The target is a HicB-like antitoxin of toxin-antitoxin system domain-containing protein, possibly just one domain of it.

Target sequence: MEVLGICYSFTMKVLNYTVYLQKAPDGGYVVSAPALAGCVTQGESRQEALEMIKDAISVYIASLKKHGENIPTDTAEIEKVSVSV

Starting minibinder sequence: EEERRLEEAARELDRLVRRAYRERGWPFDPELASRLAILLDAAVALNRKRKSKSDRAVSFRLPGPVQFTLRRRRDPRSGRVRFEPSVRVLNQ

Backbone model:
Amino acid sequence: MEVLGICYSFTMKVLNYTVYLQKAPDGGYVVSAPALAGCVTQGESRQEALEMIKDAISVYIASLKKHGENIPTDTAEIEKVSVSV
Amino acid sequence: EEERRLEEAARELDRLVRRAYRERGWPFDPELASRLAILLDAAVALNRKRKSKSDRAVSFRLPGPVQFTLRRRRDPRSGRVRFEPSVRVLNQ
Repeated sequence: MEVLGICYSFTMKVLNYTVYLQKAPDGGYVVSAPALAGCVTQGESRQEALEMIKDAISVYIASLKKHGENIPTDTAEIEKVSVSV
Repeated sequence: EEERRLEEAARELDRLVRRAYRERGWPFDPELASRLAILLDAAVALNRKRKSKSDRAVSFRLPGPVQFTLRRRRDPRSGRVRFEPSVRVLNQ
């Protein structure tokens, strides 16, 4: 049932991807999206690196669509384990 | 003009990536060519999307691994933007 002209804008697809953030040896951060092969970028700060990977993922997915490729789903899980040393 | 420079840099990056594979005797099959085209389009799009004065680089990786980078630089004196393609083979 459609009552207002607004009803379906909030059904826009949102994709979620796990990202892996690592401090670089020479400073800054390297960020990757494991579900998206080759999607790796860098930033000088944590905030910049996160902004960069979000933009990179966005354009990566747009490029996949342009080339008729399937968009990978995120199946990554993060788990911490404790070991005695 | 900026767009032309970006397109020229992307073509150079394509050549540099293919050269990296060729120099190592690594195969460059149609699947790899398709992945390169996808990633180059993404790199170009990200450079267009980031219209700030940032000197940050956009990097993506291909099997090997081969990492390519397309760096946007702005001359602080003139304000002129140029794009610097580069490729690095990662030892992993």

All structures and effects on binding described here come from computer prediction, and none has been measured in a laboratory.

What happens when the binder receives L39I/A42D/K49T, all in its second helix? The modelled interaction gets much weaker, and the starting design remains the reference, the best design so far. Originally, binder L39 rests against target Y60, A42 against target V59, and K49 forms a salt bridge with target D55. The variant has no reliable placement on the target. Putting a charge beside a hydrophobic valine and removing a salt bridge are both plausible costs, but this trial cannot separate them.

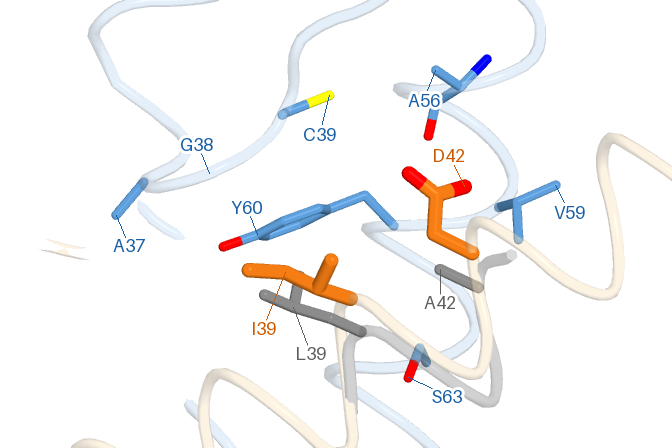
Close-up of A42D and L39I near target V59, Y60 and S63, with old side chains in gray, new ones in orange and target residues in blue. These views use one predicted model apiece and draw its polar contacts as dashes; a bond that most other predictions lack is treated as absent in the text.

How does R35F, in the same helix, affect the design? It ranks better and becomes the reference. The arginine only grazes target A37, whereas the phenylalanine packs against it. An alanine side chain offers nothing for a charge to pair with, so a broad nonpolar ring probably suits this spot better.

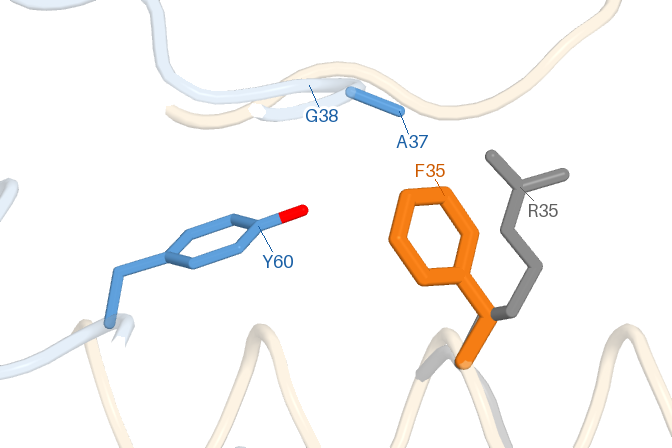
Close-up of R35F with target A37, G38 and Y60.

What does R61Q do in the binder's first strand? The ranking is essentially unchanged, and the replacement is not kept. Both residues lie against target V40 and make a backbone-to-backbone hydrogen bond with target G38, which needs no particular side chain. Binder F60 also picks up a contact with target A56, without evident benefit.

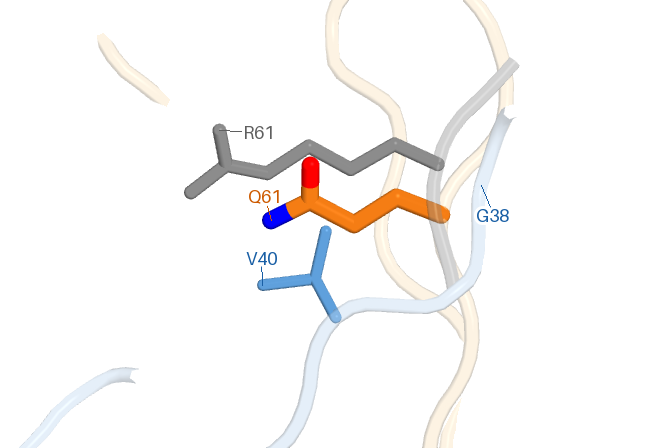
Close-up of R61Q with target G38 and V40.

How does the design fare with A37S/D41S in the second helix and F60Y in the first strand? It ranks far worse, so the reference stands. Binder S37 forms a hydrogen bond with target H67, which the alanine hardly reached. The new tyrosine keeps the phenylalanine's packing on target C39 and Y60 and adds a hydrogen bond to the backbone of target A56. However, binder D41 had a salt bridge to target K66 and a hydrogen bond to H67, and serine only brushes them. That loss may outweigh the gains, or the tyrosine hydroxyl may be costly to bury.

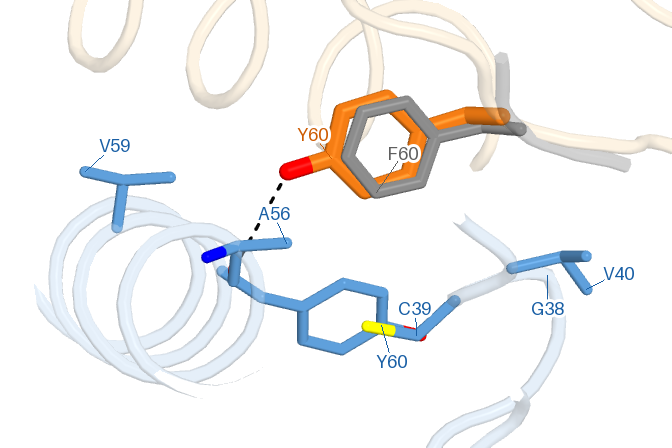
Close-up of F60Y with target C39, A56, V59 and Y60.

What is the effect of G64P, in a binder loop? The modelled interaction stays about as strong, and the glycine is retained. Proline restricts the backbone far more than glycine does, but neither residue makes lasting contact with the target here.

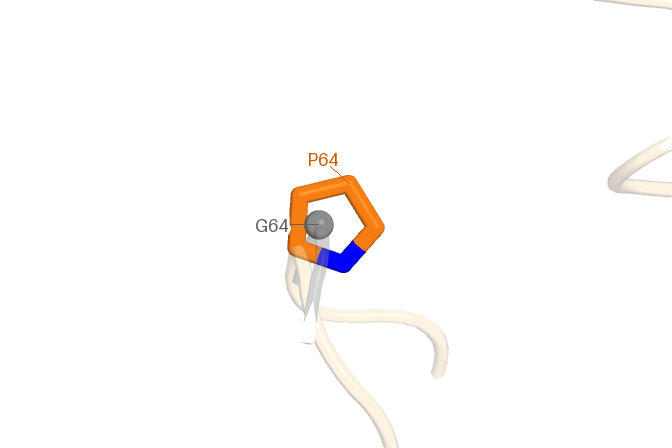
Close-up of G64P, with no target residue near enough to be drawn.

What follows from D41E/A42S/R50N, along the second helix? The modelled interaction gets weaker, and the set is dropped. Binder E41 preserves the aspartate's links to target K66 and H67 and adds a hydrogen bond to target S63. Binder S42 still touches target V59 and also bonds to S63. Meanwhile, N50 gives up the arginine's salt bridge with target D55 and its packing on target M52, and binder I38 loses its hold on S63. The new hydrogen bonds apparently fail to make up for these losses.

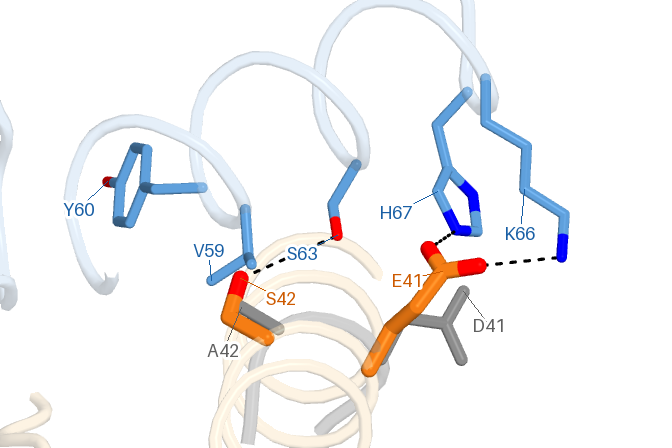
Close-up of D41E and A42S with target V59, S63, K66 and H67.

What about A42L alone, in that helix? The design ranks far worse, with no dependable bound arrangement, and the alanine stays. Its methyl group sits against target V59. Leucine is hydrophobic too, so size is the likely problem: the helices seem to lie too close together here for a larger side chain. This would also fit the failure of the variant containing A42D, and the survival of the V59 contact with the small serine.

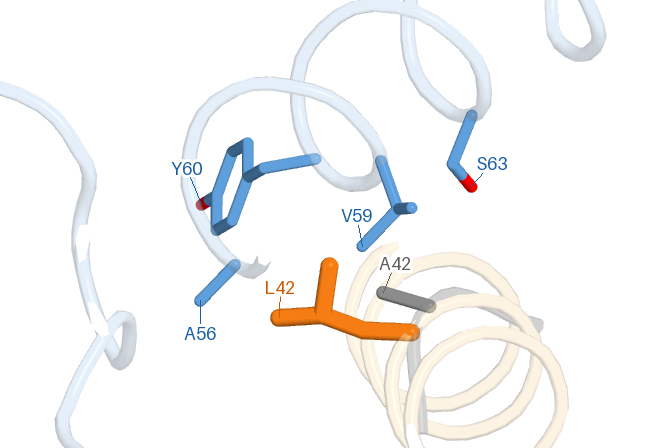
Close-up of A42L with target A56, V59, Y60 and S63.

How does N47I/K51R/R61Q compare with the reference? It ranks better, and all three replacements are carried forward. Binder positions 47, in the second helix, and 51, in the following loop, have no stable target contact before or after. Q61 keeps the arginine's contacts with target G38 and V40, and binder L46 gains packing on target V59. Since R61Q alone was neutral, the other replacements or the combination probably matter, perhaps by steadying the helix, but the contacts do not settle this.

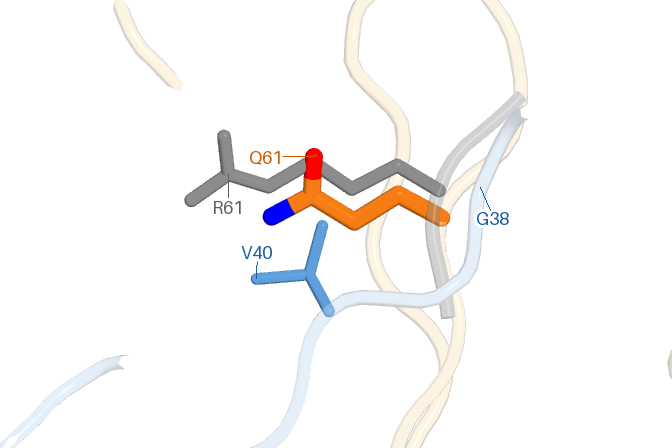
Close-up of R61Q with target G38 and V40.

What comes of I38N/A42Y in the second helix together with F60Y in the first strand? The modelled interaction gets far weaker, and none is adopted. In the reference, binder I38 nestles among target S63, L64, H67 and E69, A42 meets target V59, and F60 lies on target C39 and Y60. The variant cannot be placed with confidence. Tyrosine at 42 would probably crowd the site as leucine seems to, while the other replacements bring polar groups into nonpolar contacts. Any of these could contribute.

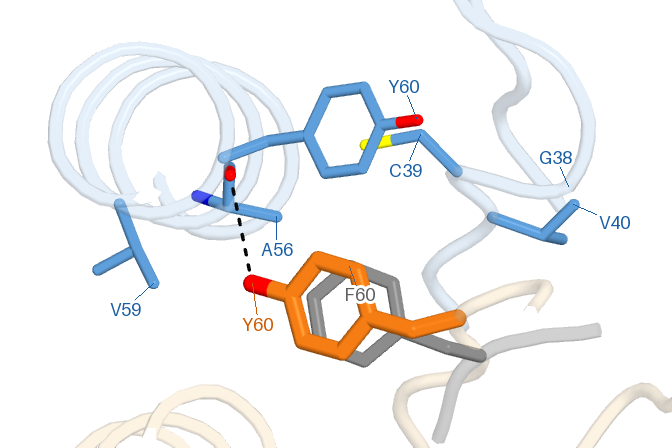
Close-up of F60Y with target C39, A56, V59 and Y60.

What does the first-strand replacement R56V do? The design ranks about level with the reference, which is retained. The arginine's salt bridge to target E48 disappears, and valine makes no regular target contact, while binder R50 gains a hydrogen bond to the backbone of target E51. The bridge appears dispensable, perhaps because water competes for it or because the new bond compensates.

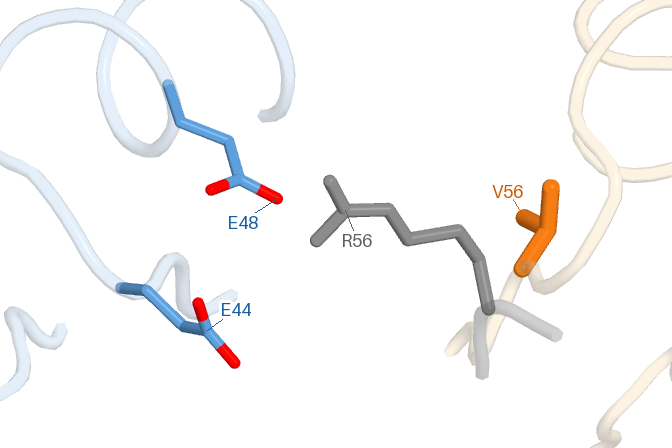
Close-up of R56V with target E44 and E48.

And D41H/R50M in the second helix, combined with R56Y in the first strand? This ranks far worse and is set aside. Binder H41 touches target K66 and H67 and hydrogen-bonds to target S63, but lacks the aspartate's salt bridge to K66. M50 keeps the packing on target M52 without the bridge to target D55, and the tyrosine loses the bridge to target E48. Because that last pairing could be spared in the previous trial, the lost charges at 41 and 50 are the likelier causes.

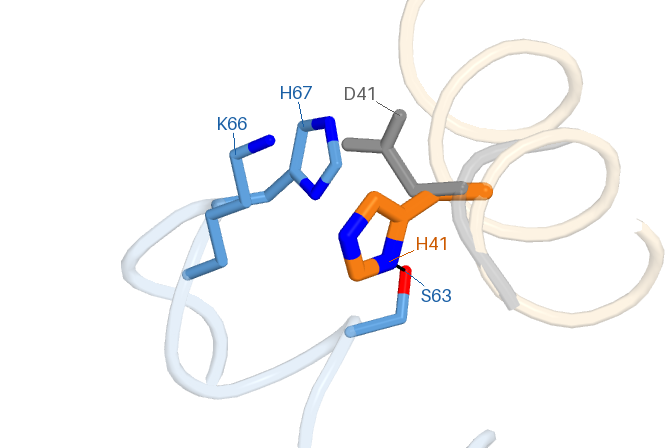
Close-up of D41H with target S63, K66 and H67.

How does the binder respond to S34R/K49A in the second helix and Q61L in the first strand? Its modelled interaction gets much weaker, leaving the reference in place. Binder R34 forms a salt bridge with target E69, which the serine scarcely touched. L61 keeps the backbone bond to target G38 and the contact with target V40, and adds packing on G38. But A49 cannot reach target D55, with which the lysine both packed and paired, and binder L46 slips off target M52. Losing the lysine is a reasonable suspect, although it is not tested alone.

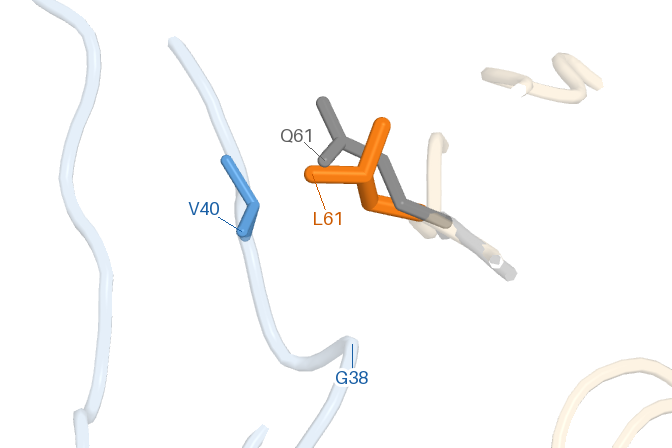
Close-up of Q61L with target G38 and V40.

What results from F35R/I38V/D41E, all in the second helix? The design ranks far worse, and the replacements are discarded. Binder R35 trades the ring's packing on target A37 for a hydrogen bond to target Y60 and a salt bridge to target E69. V38 keeps most of the isoleucine's contacts but no longer reaches E69. E41 holds the bridge to target K66 but loses the hydrogen bond to target H67. Undoing the helpful R35F probably explains part of the decline, despite the arginine's new polar partners.

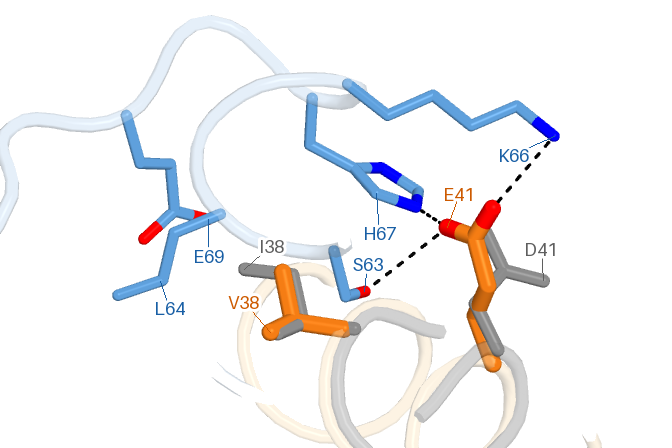
Close-up of I38V and D41E with target S63, L64, K66, H67 and E69.

What does F35V do by itself in that helix? The modelled interaction gets far weaker, so phenylalanine stays. Valine fails to keep the contact with target A37, and the neighboring packing shifts. Binder I38 loses packing on target S63, L46 on target V59 and F60 on target Y60, while binder I38 and L39 newly touch target Y60 and G38, respectively. Being hydrophobic is evidently not enough at position 35. The ring's reach probably matters, and valine is also less comfortable in a helix.

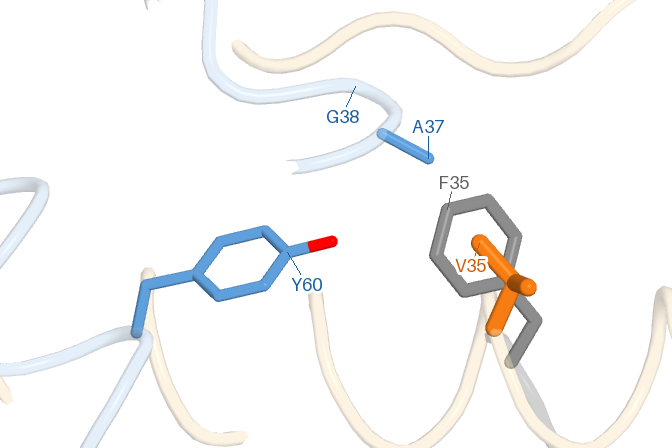
Close-up of F35V with target A37, G38 and Y60.

Where does the second-helix combination D41H/L46V/K49E rank? It ranks far worse than the reference and is not kept. Binder D41 had paired with target K66 and H67, L46 had covered target M52, D55, A56 and V59, and K49 had paired with target D55. No trustworthy complex emerges for the variant. Histidine removes a negative charge, valine shortens a central hydrophobic side chain, and glutamate would be expected to repel D55, but their separate effects are unknown.

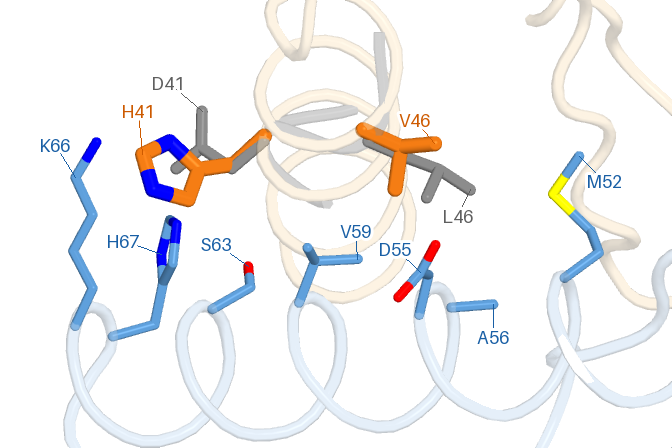
Close-up of L46V and D41H, with the variant laid onto the earlier design's pose beside target M52, D55, A56, V59, K66 and H67.

What is the outcome of A37E in the binder's second helix? The ranking hardly moves, and alanine is retained. The longer glutamate lies against target H67, which the alanine only skimmed, but forms no salt bridge or hydrogen bond. This added contact, probably at the rim of the interface, seems to count for little.

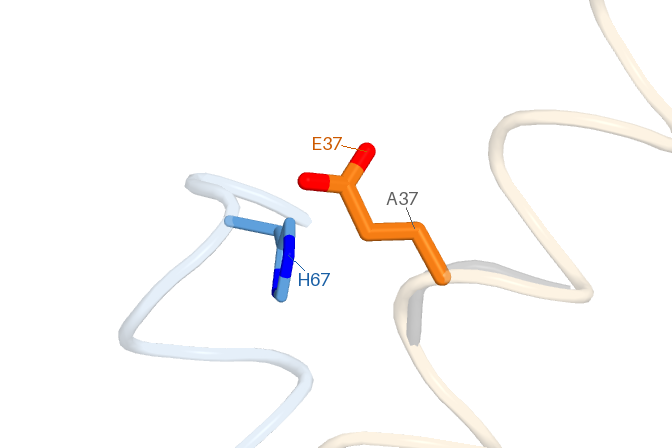
Close-up of A37E with target H67.

How does F68L, in the binder's second strand, turn out? The modelled interaction gets stronger, and this variant becomes the reference. Neither side chain is in sustained contact with the target, and the only interface change is that binder I38 stops packing on target S63. The contacts do not explain the gain, which might arise within the binder's own fold.

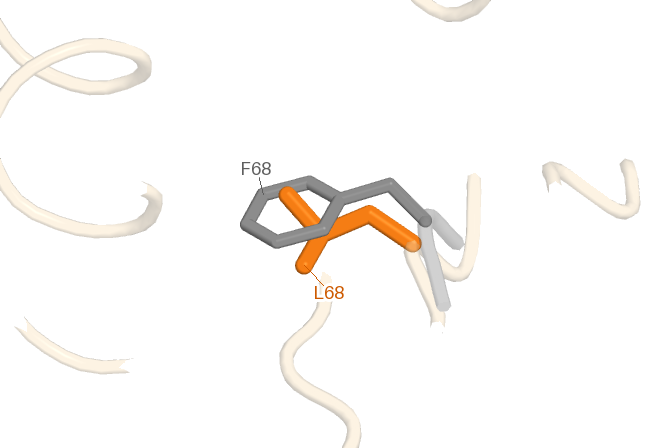
Close-up of F68L, with no target residue near enough to be drawn.

What happens with A45M/K53E/F83Y, in the second helix, a loop and the third strand, respectively? The design ranks better, and all three pass into the reference. Binder A45 touched only target V59, whereas methionine extends across target V59, A62 and S63. Binder positions 53 and 83 make no persistent target contact in either form, and binder L46 loses its contact with target M52. A flexible nonpolar chain covering more of the target helix is the most direct explanation, though no variant isolates it.

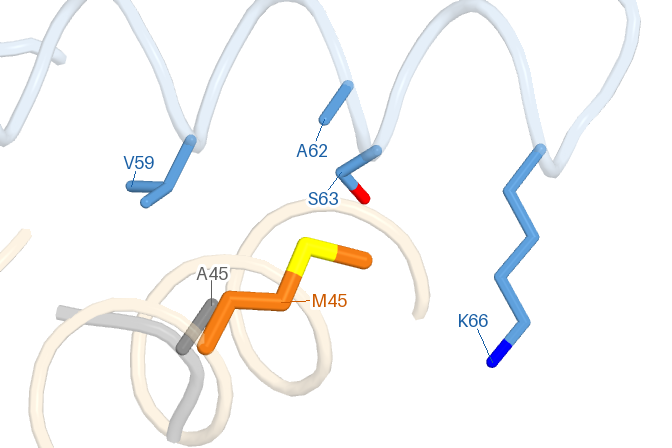
Close-up of A45M with target V59, A62, S63 and K66.

What does I38V do on its own in the second helix? The modelled interaction is about the same, and isoleucine stays. Valine preserves the backbone hydrogen bond to target S63 and the packing on target L64 and H67, losing only the contact with target E69. That contact seems expendable, which suggests that the decline with F35R/I38V/D41E came mainly from the other replacements or from their combination.

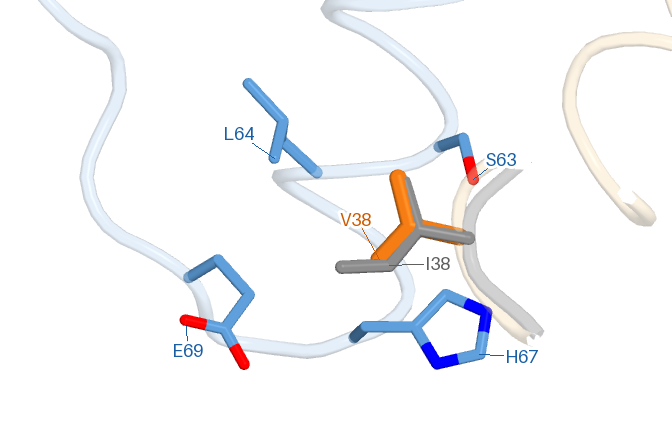
Close-up of I38V with target S63, L64, H67 and E69.

The best design overall carries R35F/N47I/K51R/A45M/K53E/R61Q/F68L/F83Y. It ranks far better than the starting design, and its interface is predicted with confidence.

Final sequence: EEERRLEEAARELDRLVRRAYRERGWPFDPELASFLAILLDAAVMLIRKRRSESDRAVSFQLPGPVQLTLRRRRDPRSGRVRYEPSVRVLNQ

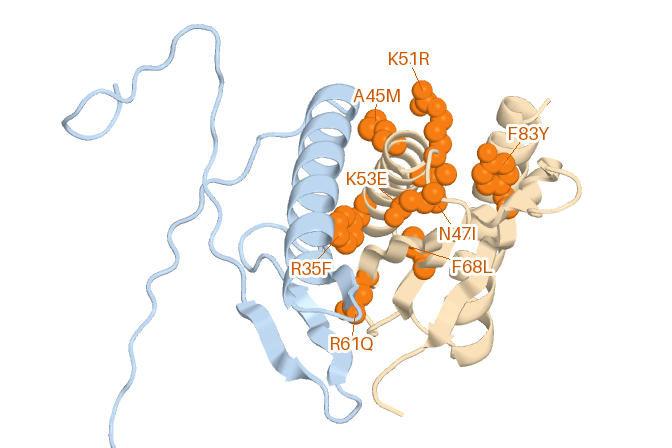
The whole final complex, with the target in pale blue, the binder in pale orange and side chains that differ from the start as orange spheres.

The predictions favor a binder whose second helix lays well-fitted nonpolar side chains along the target helix running from M52 to H67. On the binder, that means phenylalanine at 35 to reach target A37, isoleucine or valine at 38 against target L64 and H67, and leucine at 39 against target Y60. Around target V59, they favor a small alanine at 42 and leucine at 46, with room for methionine at 45. In the binder's first strand, F60 covers target C39, A56 and Y60, while position 61 supplies a backbone hydrogen bond to target G38 with either arginine or glutamine.

Complementary charges flank this packing: binder D41 faces target K66 and H67, and binder K49 and R50 face target D55, with R50 providing the salt bridge in the final model. Every variant that changes one of these ranks worse, though always alongside other replacements. The bridge from binder R56 to target E48 appears optional. The predictions argue against bulk at 42 and against valine or arginine at 35, and they suggest caution about giving up established packing or charge pairs for new polar contacts elsewhere.